# Fitting a nanobody to a YokE-like PH domain

An exposed β-strand poses a mixed chemical problem. Its backbone offers hydrogen bonds, while its side chains can put greasy and charged groups right next to each other. The site on this target, a YokE-like PH domain-containing protein from Caryophanon, had such a strand, with an aspartate amid aromatic and aliphatic residues and more charges nearby.

Target sequence: MFFLRKLQNERTLQRIYIGHGHPITRYRQSIAYSEAQVIQQHERILASIAVQLPEAIHRHMYGLLVATSERLLFITSSRHYGSFFDIYPYDTIEQLRTRRLKQTEIVLRFRRMEKVFIVSFVDERLSEFRQVIRAQMQPSS

Starting nanobody: QVQLVESGGGLVQAGGSLRLSCAASGFTIKYGNSYWYRQAPGKEREWVAAIFSFRGRTEYADSVKGRFTISRDNAKNTVYLQMNSLKPEDTAVYYCYVNNFRHYWGQGTQVTVSA

Here is the predicted structure of the unmutated complex.
Amino acid sequence: MFFLRKLQNERTLQRIYIGHGHPITRYRQSIAYSEAQVIQQHERILASIAVQLPEAIHRHMYGLLVATSERLLFITSSRHYGSFFDIYPYDTIEQLRTRRLKQTEIVLRFRRMEKVFIVSFVDERLSEFRQVIRAQMQPSS
Amino acid sequence: QVQLVESGGGLVQAGGSLRLSCAASGFTIKYGNSYWYRQAPGKEREWVAAIFSFRGRTEYADSVKGRFTISRDNAKNTVYLQMNSLKPEDTAVYYCYVNNFRHYWGQGTQVTVSA
């Protein structure tokens, strides 16, 4: 199976996935994995932020929370954990909220569980990302 | 001990069928999302199918849609992949993956589809 995505330079990919001016180093492998193996041919990236899973769940697991035209994805690739992604269909997300304790977190609530993501770079992209997900969670009339 | 064990792989002719099983022990799969991945020699792991805790919703990679069916038996704590109309390009090691509290991976089972 081959995905024929348009090749993008690193500066463009940085802007798309984590935002202009943010360090790409911890996310470079995840971005490459996303482009090569995760985003399907007809799937469009609507918004993306850099995240980390809570330390109590996984030590130093960095990745991307990517909202596409079809689904919400957590995408990760590292030497330690390998490459994989989780799929969160928009119609399974009951609530999205942000909480601000010592770290800024996105919390996705599903019928039987929550998933928590630590936001790596807190800026205007977080508000835009939340708006995109909320729009996708709304059924079309 | 926490473990995912795949079984049901083997050699099959093109056009044939196989059913893979992934038995979990030490944790309960019904609370998480379960996935099948595959890896052909010299290639990166490729997602194949997912089944979600929410009402058993399923999703498939375009390359297998209509041919493969993922399912779950919570009583047996087992995830299945029914593979029909197999093609030589389906040849790979198939891995079970469950995202529950942590990320759990099986050891893989070989599927070989001859022309």
């Amino acid at each position: 199976m081959f995905f024929l995505r348009k090749l993008q330079n690193e500066r463009t990919l940085q802007r798309i996935y984590i935002g202009h001016g943010h360090p790409i180093t911890r996310y470079r492998q995840s971005i490459a994995y996303s482009e090569a193996q995760v985003i399907q041919q007809h799937e469009r990236i609507l918004a993306s932020i850099a995240v980390q899973l809570p330390e109590a769940i996984h030590r130093h697991m960095y990745g991307l929370l990517v909202a596409t035209s079809e689904r919400l994805l957590f995408i990760t690739s590292s030497r330690h954990y390998g490459s994989f992604f989780d799929i969160y269909p928009y119609d399974t997300i009951e609530q999205l909220r942000t909480r601000r304790l010592k770290q800024t977190e996105i919390v996705l609530r599903f019928r039987r569980m929550e998933k928590v993501f630590i936001v790596s770079f807190v800026d205007e992209r977080l508000s835009e990302f939340r708006q995109v997900i909320r729009a996708q969670m709304q059924p079309s009339s | 001990q926490v473990q995912l064990v795949e079984s049901g792989g083997g050699l099959v002719q093109a056009g044939g069928s196989l059913r893979l099983s992934c038995a979990a022990s030490g944790f309960t799969i019904k609370y998480g999302n379960s996935y099948w991945y595959r890896q052909a020699p010299g290639k990166e792991r490729e997602w194949v199918a997912a089944i979600f805790s929410f009402r058993g919703r399923t999703e498939y990679a375009d390359s297998v849609k209509g041919r493969f069916t993922i399912s779950r038996d919570n009583a047996k704590n087992t995830v299945y992949l029914q593979m029909n109309s197999l093609k030589p390009e389906d040849t790979a090691v198939y891995y079970c993956y469950v995202n529950n509290f942590r990320h759990y991976w099986g050891q893989g089972t070989q599927v070989t589809v001859s022309a």

All structures and binding outcomes here were predicted by computation, and none was measured. Residues are numbered sequentially along each chain, without an antibody numbering scheme. A script chose the substitutions, and each variant was built on and compared with the baseline, the best design up to that point.

## 1. N100D

Carrying N100D, the binder was predicted to interact with the target more strongly than the starting design did. This CDR3 position made a backbone hydrogen bond to target K115 both before and after. The new negative charge may have suited the nearby lysine, although no salt bridge appeared and neighboring binder residues R102 and H103 lost contacts. N100D entered the baseline.

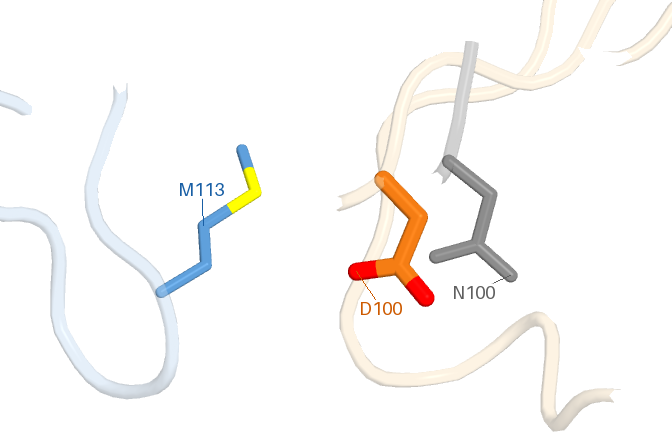
N100D near target M113, with the old side chain in gray, the new one in orange and target residues in blue. Throughout, dashed lines are the polar contacts of just the one model drawn; the description keeps to bonds found in a majority of the models.

## 2. F52V

F52V left the binder's predicted hold about as it was. In CDR2, phenylalanine had rested against target I87 and P89, whereas the shorter valine reached only P89. The ring's contact with I87 was apparently dispensable, but the baseline kept F52.

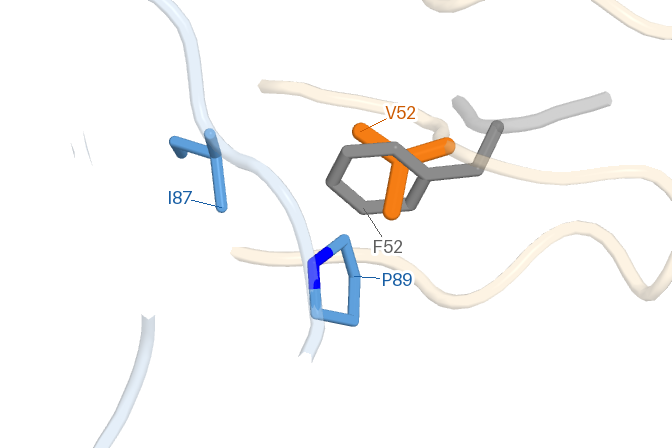
F52V beside target I87 and P89.

## 3. Y35K

In predicted binding, Y35K made the binder far inferior to the baseline, and no reliable pose emerged. The CDR1 tyrosine had lain against target D86 and I87 and hydrogen-bonded to the I87 backbone. A lysine might seem a good partner for D86, but it probably could not replace a rigid ring that also presented a hydroxyl to the strand.

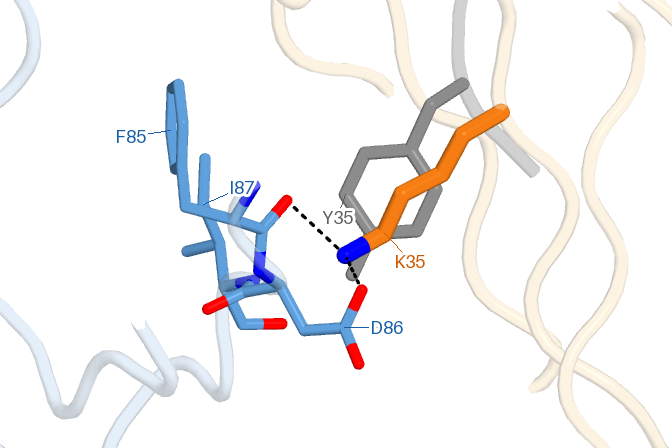
Y35K with target F85, D86 and I87.

## 4. E59M

I'd call E59M a predicted winner. The CDR2 glutamate had formed a salt bridge with target R71, and methionine instead nestled against R71 and P89. Exposed salt bridges compete with water, so nonpolar contact may have been worth more here. The binder's framework also gained contacts with target Y33 and Q40, while binder N99 lost its hydrogen bond to target Y88. E59M was carried forward.

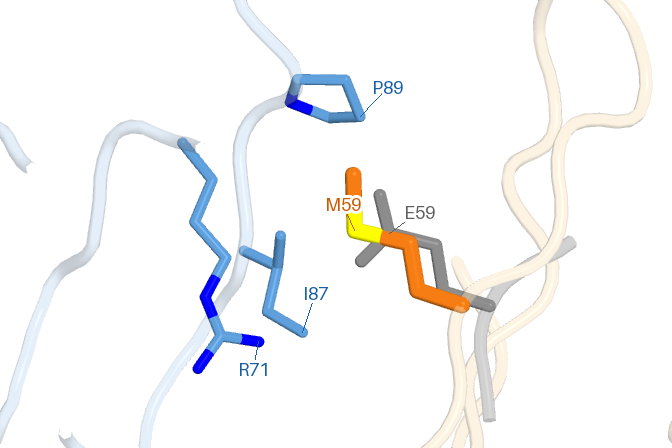
E59M among target R71, I87 and P89.

## 5. F52K+D100S+H103T

The variant with F52K+D100S+H103T fell far short of the baseline in predicted binding and could not be placed reliably. Previously, binder F52 had covered target I87 and P89, D100 had bonded through its backbone to target K115, and H103 had met target H58 and F84. Putting a charge on a nonpolar patch or shrinking H103 could have been costly, but the effects could not be separated.

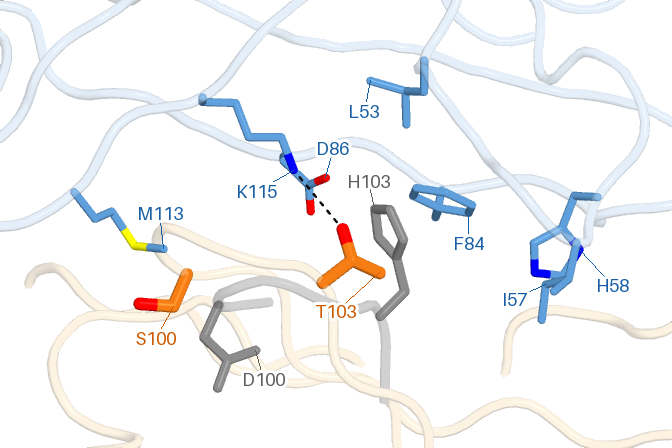
H103T and D100S, with target residues including H58, F84 and K115.

## 6. Y31F+R57Y+Y97T

With Y31F+R57Y+Y97T, the computed interaction was far weaker than the baseline's, with no dependable pose. Binder Y31 had leaned on target R112, and R57 had formed a salt bridge with target D91. Binder Y97 had lain against target F84 and D86, hydrogen-bonding to the latter. Losing the charge pair or the Y97 ring could plausibly explain the drop, though neither was tested alone.

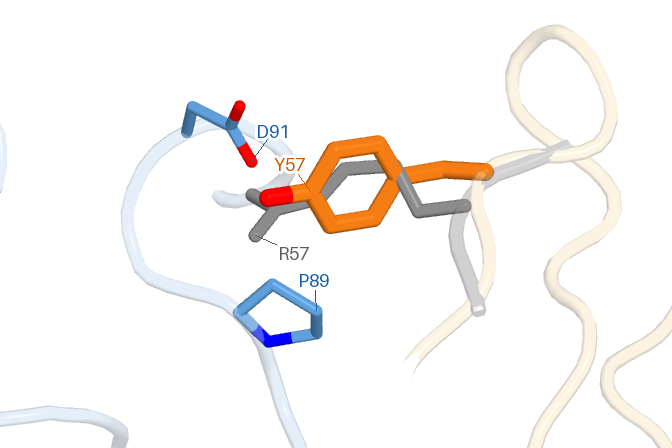
R57Y beside target P89 and D91.

## 7. Y31D

Y31D loosened the modelled hold on the target. The CDR1 tyrosine's contact with target R112 gave way to a salt bridge, which looks attractive in isolation. However, binder K30 now sat close to that same arginine, and binder D62 lost contact with target Q40 and H42. Repulsion and these shifts may have outweighed the new pairing.

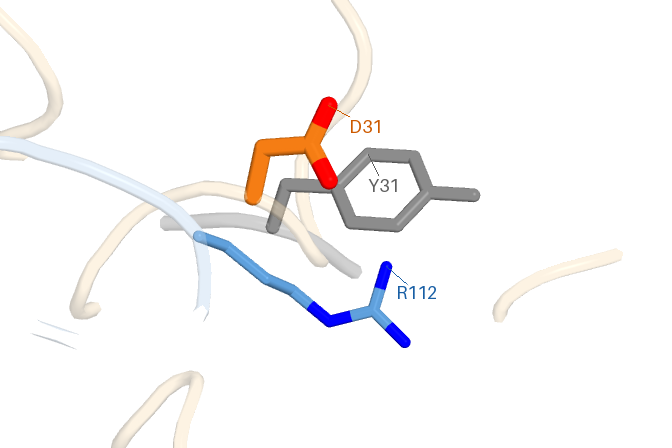
Y31D next to target R112.

## 8. N33L+F52Y+D100M

N33L+F52Y+D100M made the binder a far poorer predicted partner than the baseline, and its pose was uncertain. Binder N33 had only grazed target I87, while F52 had rested on target I87 and P89. D100M removed the acid near target K115, although methionine could in principle keep the backbone bond. No single substitution could be blamed from this variant.

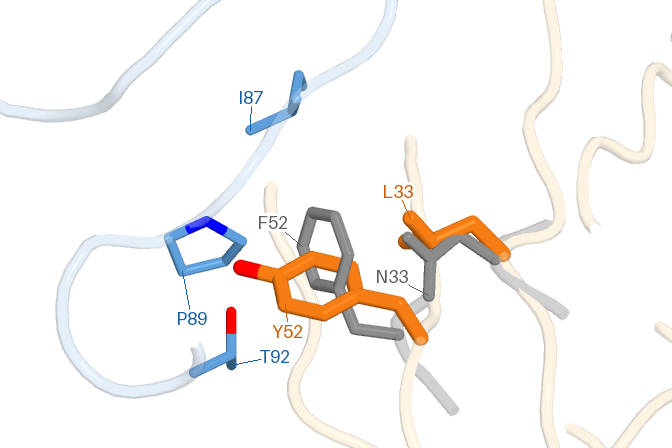
F52Y and N33L laid onto the earlier design's pose, with target I87, P89 and T92.

## 9. Y35H+Y97Q+D100K

I'd rate Y35H+Y97Q+D100K a heavy loser in predicted binding, with no trustworthy pose. Binder Y35 and Y97 had together covered target F84, D86 and I87. Histidine and glutamine can hydrogen-bond but offer less surface and reach, and D100K put a positive charge near target K115. Any of these could have contributed.

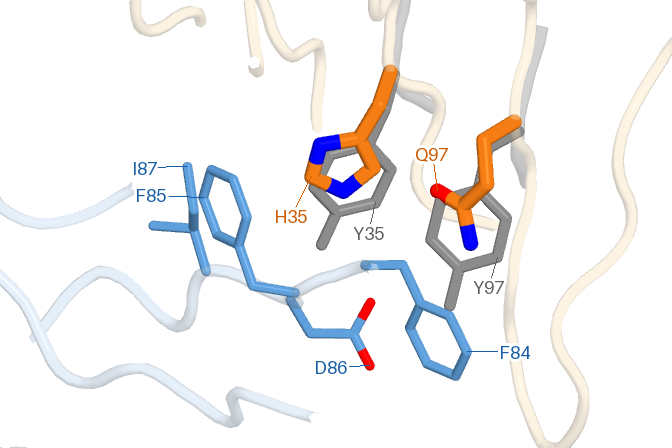
Y35H and Y97Q along target F84 through I87.

## 10. N33D

The binder bearing N33D outperformed the baseline in computed binding. Like asparagine, the CDR1 aspartate only brushed target I87. Meanwhile, binder N99 traded its hydrogen bond to target D86 for one to Y88, and binder D62 lost its bond to target H42. These contacts did not clearly explain the gain. N33D joined the baseline.

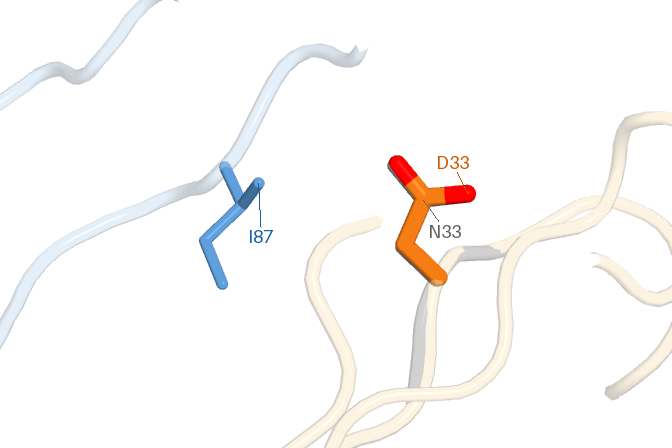
N33D near target I87.

## 11. F54T

Carrying F54T, the binder formed a predicted interaction that roughly matched the baseline's. Both side chains touched target T92 from CDR2, suggesting that this contact did not require a large ring. The baseline was unchanged.

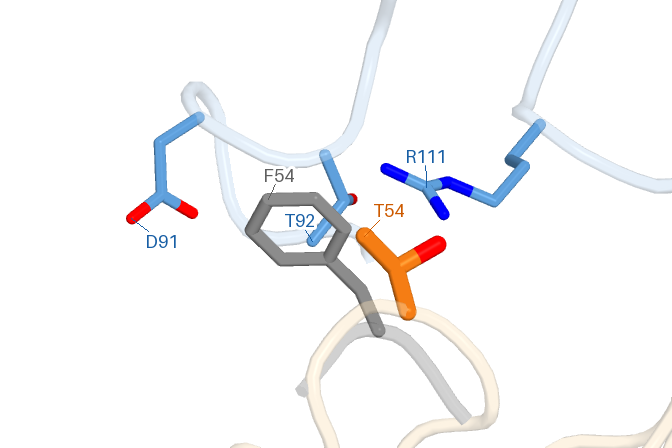
F54T with target D91, T92 and R111.

## 12. F101M

F101M left the expected grip much the same. The CDR3 phenylalanine had sat against target I57, while methionine only skimmed I57 and K115. Binder R102 regained a hydrogen bond to the target's I57 backbone, perhaps offsetting the lighter contact. F101 stayed.

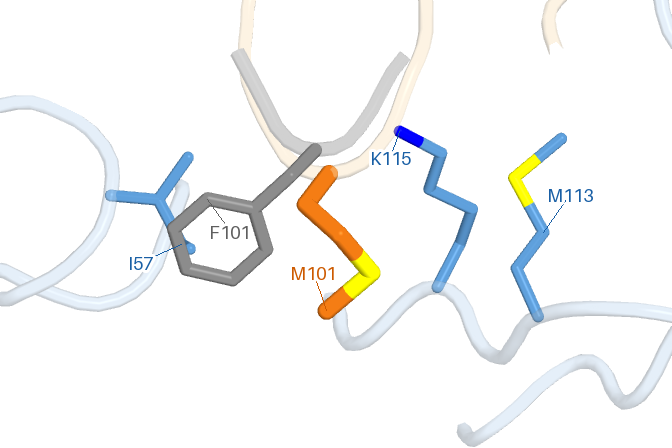
F101M among target I57, M113 and K115.

## 13. Y35W+F54H+F101Y

In modelled binding, Y35W+F54H+F101Y made the binder inferior to the baseline. Tryptophan kept contact with target D86 but lost the tyrosine's contact and backbone hydrogen bond with I87. Binder H54 reached target D91 as well as T92, and Y101 only grazed target I57 and K115. Since positions 54 and 101 had tolerated other changes, Y35W was the likeliest cause, though it was not isolated.

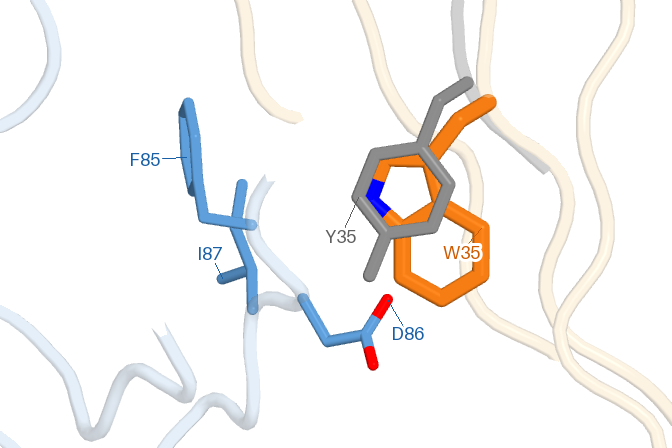
Y35W with target F85, D86 and I87.

## 14. Y35D+F52L+R57G

I'd call Y35D+F52L+R57G a major predicted loss, and it yielded no convincing pose. Y35D replaced the ring beside target D86 with a like charge, and R57G removed the side chain paired with target D91. F52L altered the residue covering target I87 and P89. Given that valine had been tolerated there, the other substitutions seemed more suspect.

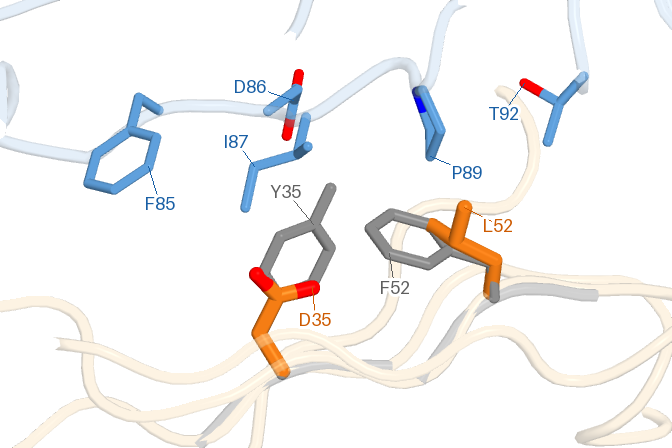
F52L and Y35D laid onto the earlier design's pose, with target residues including D86, I87 and P89.

## 15. F54L+M59V+R102Y

The variant with F54L+M59V+R102Y surpassed the baseline in predicted binding. Leucine kept the contact with target T92, while valine gave up target R71 and P89 and only brushed I87. In CDR3, tyrosine settled against target I57, where arginine had made no lasting contact. That added nonpolar contact may have helped, but the credit belonged to the set, which became the new baseline.

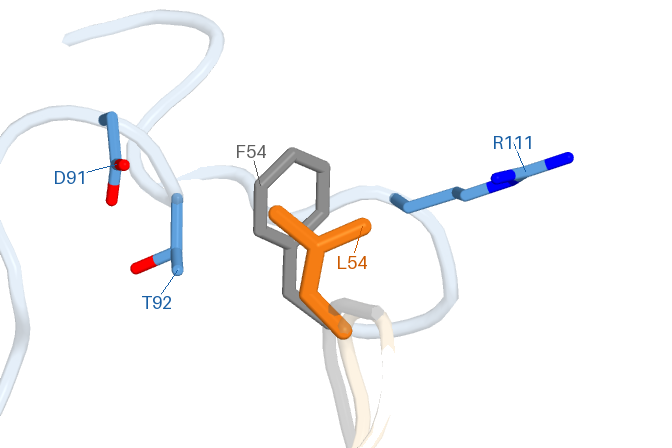
F54L with target D91, T92 and R111.

## 16. D33L

D33L left the predicted hold far looser. Where aspartate had hardly met target I87, leucine pressed against target Y88 and M113. Yet binder Y35 lost its side-chain contact with I87, L54 left target T92, and R55 came close to the like-charged target R111. Leucine may have nudged the binder out of position, a reading consistent with its presence in variant 8.

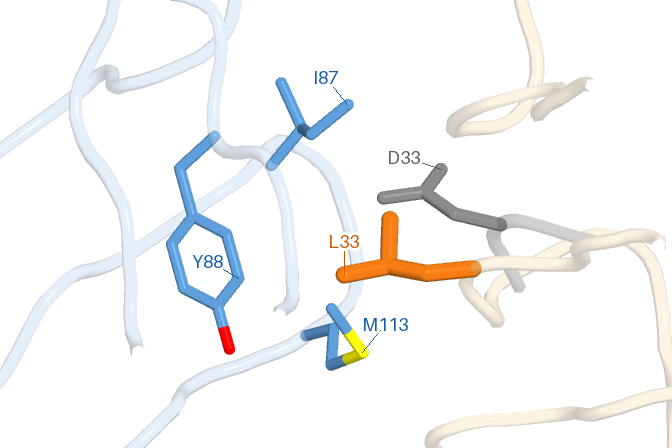
D33L among target I87, Y88 and M113.

## 17. Y31G

In predicted binding, Y31G put the binder on par with the baseline. Tyrosine had leaned on target R112, whereas glycine made only glancing contact with R112 and M113. The ring thus seemed to add little, suggesting that Y31D had suffered from adding an acid more than from removing tyrosine. Y31 was retained.

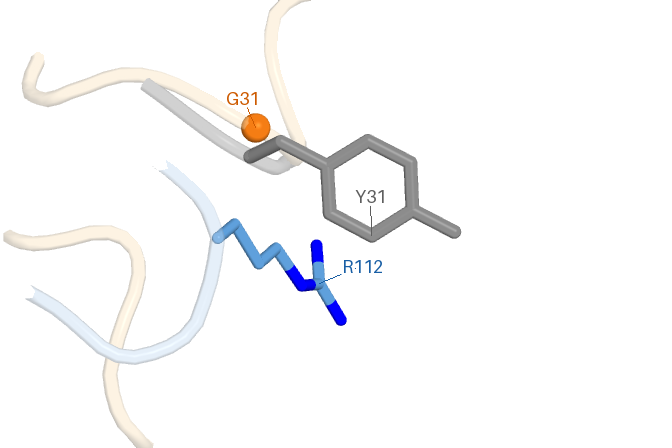
Y31G next to target R112.

## What this target wants

The best design was variant 15, which differed from the start by N33D+F54L+E59V+N100D+R102Y. It had a confidently modelled interface and was predicted to bind far better than the starting nanobody.

Final sequence: QVQLVESGGGLVQAGGSLRLSCAASGFTIKYGDSYWYRQAPGKEREWVAAIFSLRGRTVYADSVKGRFTISRDNAKNTVYLQMNSLKPEDTAVYYCYVNDFYHYWGQGTQVTVSA

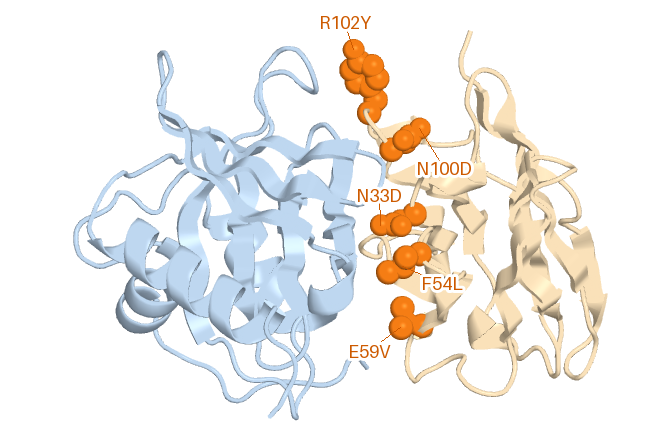
The final complex, with the target in pale blue, the binder in pale orange and side chains that differ from the start as orange spheres.

The predictions favor aromatic cover over the target's F84–I87 strand, combined with hydrogen bonds to its backbone and to D86. Binder Y35 had the clearest support, since every variant replacing it fared worse. Y97 and the R57 salt bridge to target D91 look worth keeping, though they were changed only in combinations. Framework Y37, W47 and W105 also lined the strand but were never varied.

Around that core, the models favor aspartate at binder positions 33 and 100, a nonpolar residue at 59 and, tentatively, tyrosine at 102 against target I57. Smaller side chains were tolerated at 31, 52 and 54, as was methionine at 101.

The predictions argue against lysine at binder position 35, leucine at 33 and aspartate at 31. The last two made new contacts yet weakened predicted binding, so a new contact is best judged together with what shifts around it.